# Nanobody changes at a strand-and-loop surface of a DUF4426 protein

The binder covers a patch of β-strands and adjoining loops on a DUF4426 domain-containing protein from Gammaproteobacteria. It is a nanobody (VHH) of 112 residues, and both chains are numbered sequentially, without an antibody numbering scheme. All structures and outcomes here are model predictions, untested by experiment.

Target sequence: MDCKLWLQGRLMVLIVVWLLSASSNAEQRQQSGPYDIHYTALSSMLVPADTALQHGLTRAPNRLLVNIAVRRDALPVNVIVTGEAANLLNQRQPLVFTEVTEQRAIYYLAEVINHEQDTLRFKVQIQFPTDHPPYELTFTRQYF

Starting binder: EVQLVESGGGLVQAGGSLRLSCVASGITISNAFLAWYRQPPGNERDWVATIYGDKIFYADSVKGRFTVSRDNAKNTLYLQMNSLEPEDTATYYCWDMTNSIWGQGTLVTVSS

Predicted complex (target, then binder):
């Protein structure tokens, strides 16, 4: 068992739990058939410094962290996830998701640059591991 | 501009086969997130299959009969349809999921 990966996963679980508990706008949920989709977009400055360092995340006022997690029957699910973020001028940047796999959690993380604290529109495509139709997740994030 | 053009539809007897083509421009299909959908007459669009990288997913109703493939040199996505049934009668569409672009569709009619 990879001790480095195990420690990273435990810290990522703590980040997600903290975010879900600390902010009224931190967690949102959607459902597609048997799948629950949890998503969050937040300032990277809200990530604890030790956690950011351990996972190679850059904390900066102009960086957002997008977190996607999919569950079925409260168990984590591997998915294919892609997406983009766009500002109000339709200037787009791709979302490059990194999978973080834990014993009890699977998360997909993307860093997003948000100069000028613009409103960002997100479009995320999710393909589930079973033969279930893909899901398009859309949401908007205003700056703080 | 992304464009998708389907072709290869037509009339076929039950038990027969057809291969549909979706020619893409404005994207590179080798790394695109693409899907096949179909719309039976008078009905909503139904998901048929998805391809992304090396991963391909099929609806239960077509699994084992339909096969998705692509030719990267021709920037073309294929749907090979075998053992066709009258219930497979529909207009078939290619969908670019990332850009939300549909093709114009190609009609497949399966006679009993």

At the start, binder F33, T50, Y52, K55 and F57 gather around target I80, T82 and Q127. Binder W47 lies along the target loop from D131 to P134, and binder M97 meets target Q125 and P134. Each mutant is made from, and compared with, the best design so far, called the template.

## T98L

The short version for T98L: predicted binding is worse. Binder T98, in CDR3, only grazes target T82, and with leucine there the binder cannot be placed reliably. Leucine is larger and has no hydroxyl, so it may suit this polar neighbour poorly, though so faint a contact explains little. The starting design remains the template.

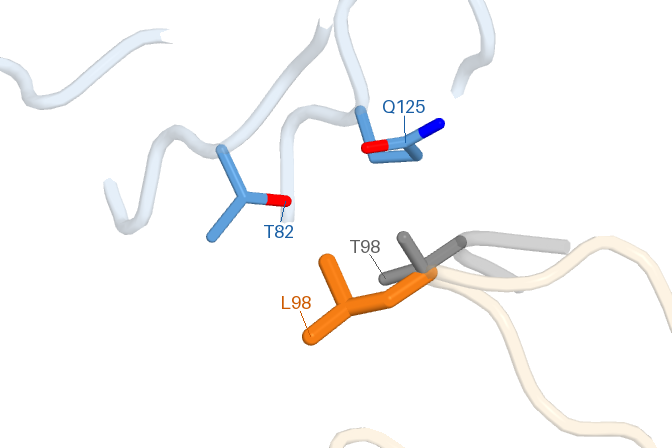
T98L near target T82 and Q125, with the old side chain in gray, the new one in orange and target residues in blue. These views use one predicted model apiece and draw its polar contacts as dashes; the discussion ignores those that don't recur across predictions.

## Y58F

With Y58F, the binder is predicted to hold the target about as firmly. This CDR2 residue hydrogen-bonds to target D131 through its backbone, and phenylalanine keeps that bond, which probably explains why the hydroxyl is dispensable. Binder F57 loses its contact with target I80 at no evident cost. The change is not kept.

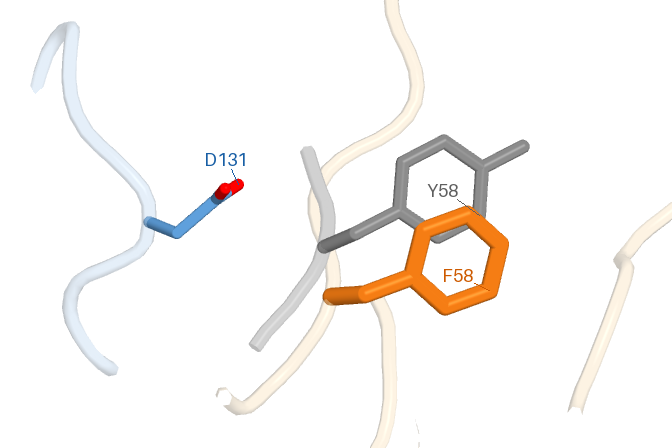
Y58F beside target D131.

## T98R

The T98R change hurts predicted binding. A long, positively charged side chain replaces the threonine that brushes target T82, and no dependable binding arrangement emerges. Since leucine and arginine differ so much in chemistry, their shared bulk or the missing hydroxyl is a plausible cause. The template keeps T98.

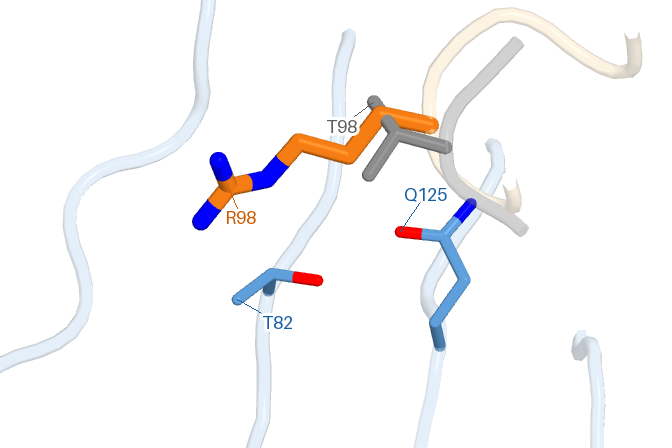
T98R with target T82 and Q125.

## F57T

The binder bearing F57T is expected to stick to the target less well than the template. In CDR2, binder F57 spreads its ring across target I80, Q127 and P129, whereas the mutant has no well-defined position on the target. Threonine is probably too small and polar to cover the same surface. F57 stays.

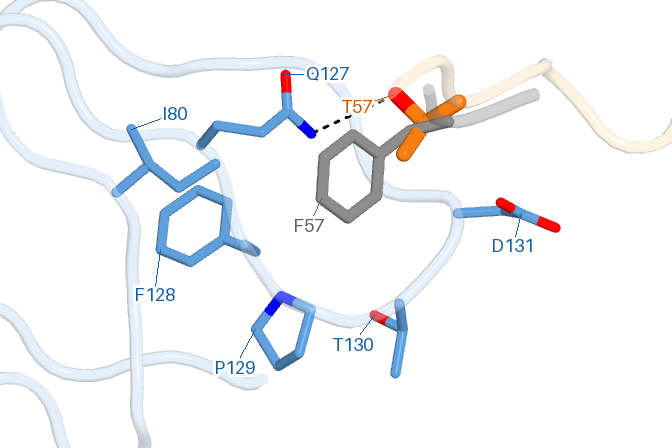
F57T among target I80, Q127, F128, P129, T130 and D131.

## Y52H

The short version for Y52H: predicted binding is better. Binder Y52, in CDR2, rests against target I80 and T82, while the smaller histidine keeps only the I80 contact. Elsewhere, binder T98 gains a hydrogen bond to target T82, and binder W95 meets target Q125. The smaller ring may let CDR3 settle against the strands. Y52H enters the template.

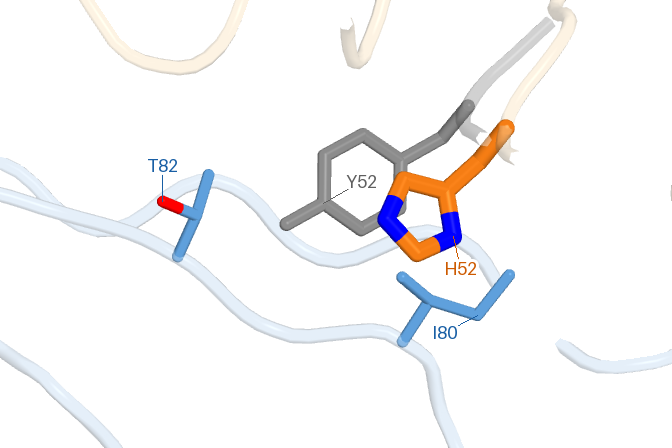
Y52H next to target I80 and T82.

## G53K/S100N

With G53K/S100N, the binder is modelled as holding the target more firmly. Binder position 53, in CDR2, makes no lasting target contact as either glycine or lysine. In CDR3, S100 skims target K123, Q125 and E136, and N100 skims target E84 and K123. These light contacts do not explain the gain, and neither change can be credited alone. Both are carried forward.

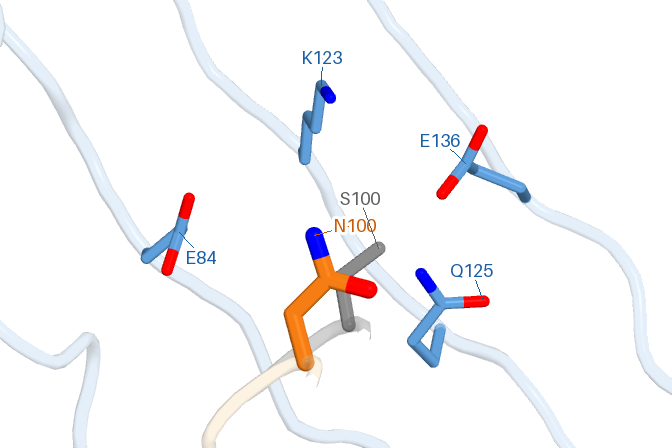
S100N near target E84, K123, Q125 and E136.

## F33W/H52L

The F33W/H52L pair hurts predicted binding severely. In the template, F33 of CDR1 lies against target I80, T82 and Q127, with binder H52 also on I80. The mutant docks differently: its W33 meets target R63, E111 and I113, and its L52 just reaches target P94 and V96. A bulkier ring at 33, the loss of the ring at 52, or both may spoil the original fit. Neither change is kept.

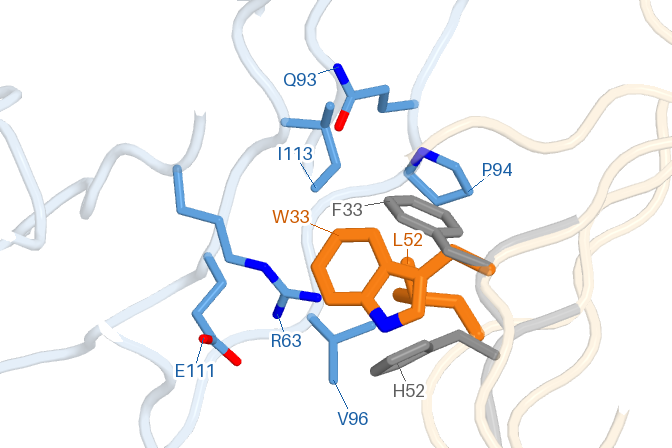
F33W/H52L with target R63, Q93, P94, V96, E111 and I113, the old binder laid onto the new pose.

## T98L again

The binder bearing T98L is expected to stick far less well than the current template. Binder T98 now both rests against target T82 and hydrogen-bonds to it. Leucine's side chain cannot make that bond, and the mutant's placement is uncertain. The penalty is larger than in the starting design, plausibly because there is now more to lose. T98 stays.

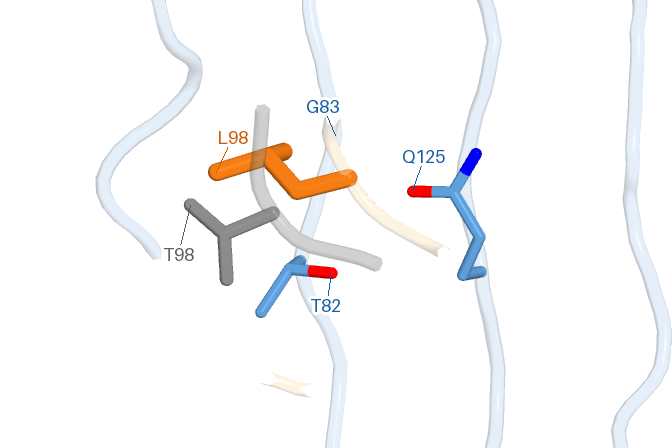
T98L beside target T82, G83 and Q125.

## T50Q/W95I

The short version for T50Q/W95I: predicted binding is much worse. Binder T50, in CDR2, touches and hydrogen-bonds to target Q127, while binder W95, in CDR3, leans on target Q125. The mutant yields no trustworthy complex. Glutamine may be too long to reproduce threonine's bond, and isoleucine lacks tryptophan's reach, but their effects cannot be separated. The template is unchanged.

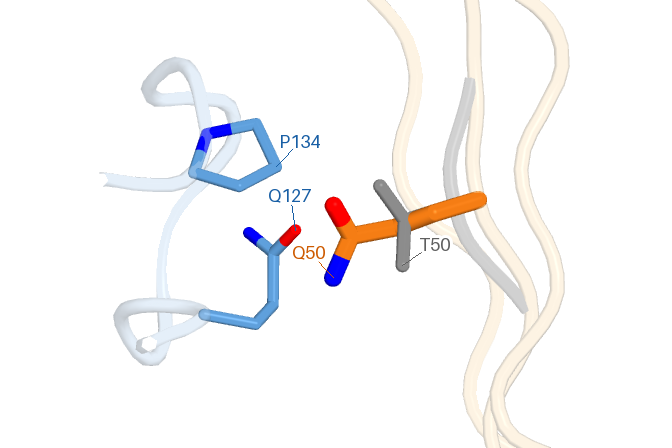
T50Q near target Q127 and P134, the mutant laid onto the template's pose.

## H52L

With H52L alone, the binder is predicted to hold the target far less firmly. Binder H52 sits against target I80, and although leucine might seem a natural partner for isoleucine, the mutant finds no convincing placement. Tyrosine and histidine both support the modelled interface, suggesting a need for a flat ring with a polar group. This change could also be enough to account for the F33W/H52L result. H52 stays.

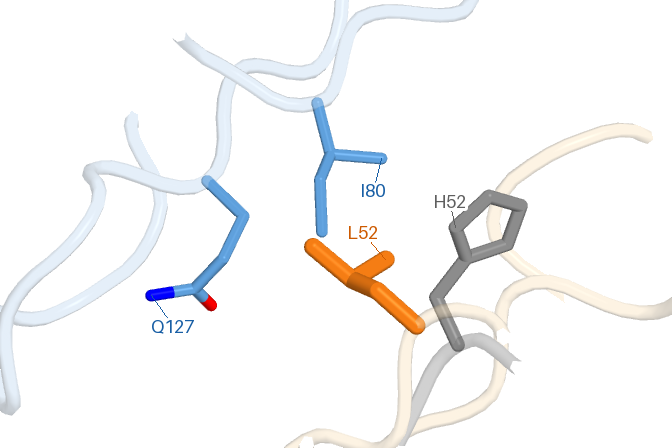
H52L near target I80 and Q127, the mutant superimposed on the template's pose.

## N100E

The N100E change greatly hurts computed binding. Binder N100 lies at the rim of the interface, in light contact with target E84 and K123, and with glutamate the complex is no longer well defined. The new negative charge could in principle pair with target K123, but repulsion from target E84 and nearby E136 may outweigh that. The template keeps N100.

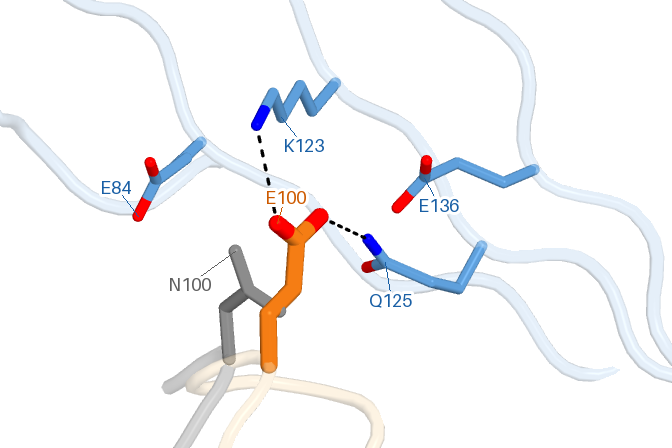
N100E among target E84, K123, Q125 and E136.

## F33V/W95S

The binder bearing F33V/W95S is predicted to stick less well than the template. Its V33 keeps phenylalanine's contacts with target I80 and T82 but not Q127, and its S95 loses tryptophan's contact with target Q125. Binder T98 also loses its hydrogen bond and packing with target T82, while binder D60 comes close to the likewise negative target D131. Any of these could contribute, and neither change is isolated. Both are dropped.

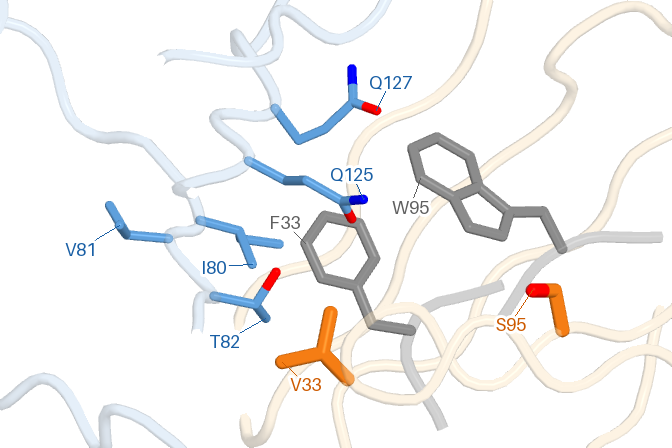
F33V/W95S with target I80, V81, T82, Q125 and Q127.

## F33A

The short version for F33A: predicted binding is better. Where phenylalanine presses on target I80, T82 and Q127, alanine only grazes the first two, and the binder shifts. Its framework residue W47 leaves target H132, P133 and P134 and picks up Q127 and T130, while binder T50 gains contact with target I80. Removing the ring seems to let neighbouring residues seat more favorably, so a residue in close contact is not necessarily the best one for its position. F33A joins the template.

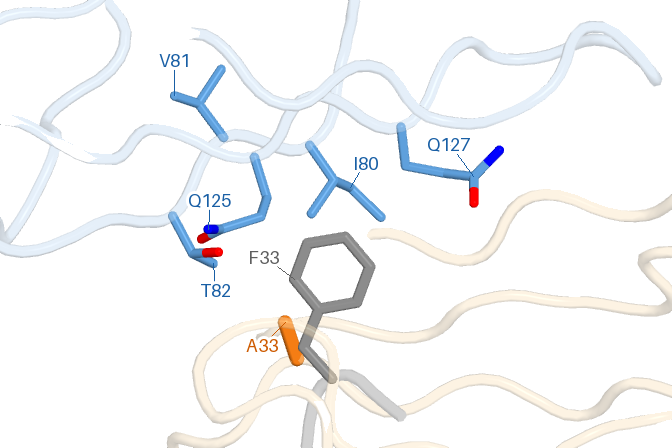
F33A facing target I80, V81, T82, Q125 and Q127.

## M97N

With M97N, the binder's predicted hold on the target is much weaker. In the shifted template, M97 of CDR3 lies across target I80, Q125, I126 and Q127. With asparagine, the binder cannot be positioned with any certainty. A short polar amide probably cannot replace a flexible, nonpolar chain that moulds itself to the strands. M97 stays.

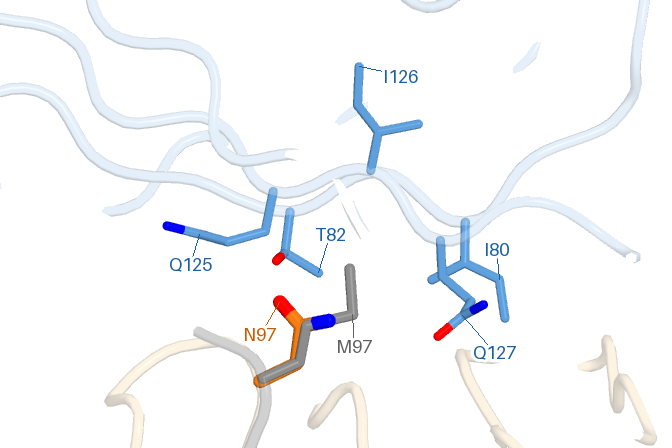
M97N with target I80, T82, Q125, I126 and Q127, the mutant laid onto the template's pose.

## W95Y

The W95Y change helps predicted binding. Binder W95 touches target P134 in this template, whereas tyrosine makes no persistent target contact. Binder K55 gains a contact with target N78, and binder M97 loses its contact with target I80. The smaller aromatic residue may permit a subtle readjustment, but the contacts do not clearly explain the gain. W95Y is kept.

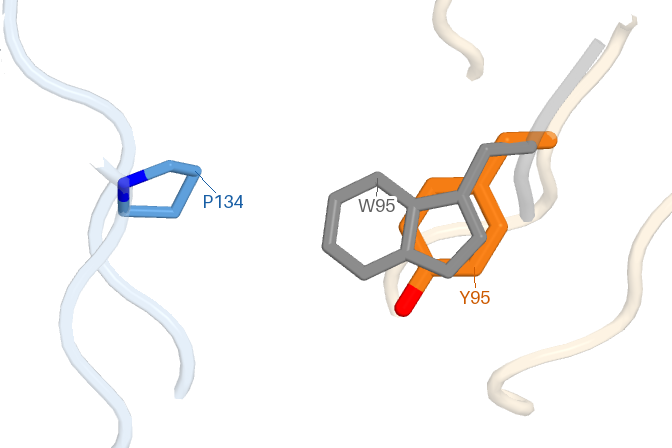
W95Y near target P134.

## The combined changes

The best design is F33A/Y52H/G53K/W95Y/S100N. It is predicted to bind far better than the starting nanobody, and its interface is modelled with confidence.

Final binder: EVQLVESGGGLVQAGGSLRLSCVASGITISNAALAWYRQPPGNERDWVATIHKDKIFYADSVKGRFTVSRDNAKNTLYLQMNSLEPEDTATYYCYDMTNNIWGQGTLVTVSS

In this complex, CDR2 supplies much of the interface. Binder K55 forms a salt bridge with target E99 and hydrogen-bonds to target N78, Y108 and the backbone of V79. Binder K53, which has no steady partner when first introduced, now hydrogen-bonds to the backbone of target F97. Binder D60 makes a backbone hydrogen bond to target D131, although their negative charges lie close together.

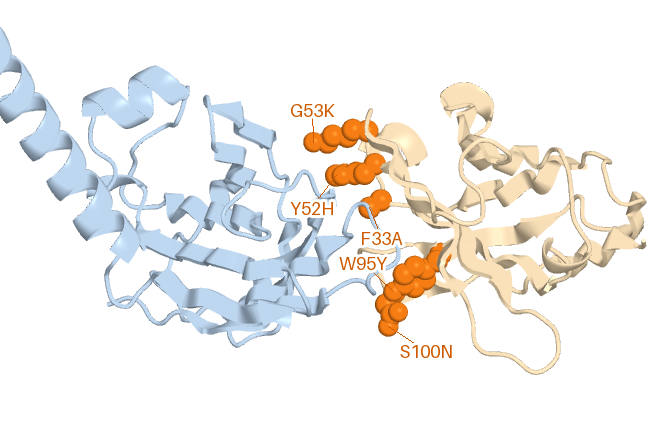
The whole final complex, with the target in pale blue, the binder in pale orange and the side chains that differ from the start as orange spheres.

## What this target wants from a binder

The predictions favor a binder that covers target I80, Q125, Q127 and P129 with aromatic or flexible nonpolar side chains, here F57 and M97, together with a compact polar ring at binder position 52. Around this core they favor well-placed hydrogen bonds: binder T98 to target T82, binder T50 and W47 to target Q127, and binder K55 reaching target N78 and Y108 while pairing with E99. The case for W47, T50 and K55 rests mainly on modelled contacts, since none is changed alone.

More bulk is not always favored. Alanine is preferred to phenylalanine at binder position 33, histidine to tyrosine at 52, and tyrosine to tryptophan at 95, each with new contacts appearing elsewhere in the interface. Binder K53 and N100 are favored as a pair. The predictions argue against short polar residues at binder positions 57 and 97, leucine at 52, leucine or arginine in place of threonine at 98, and glutamate at 100, near target E84 and E136.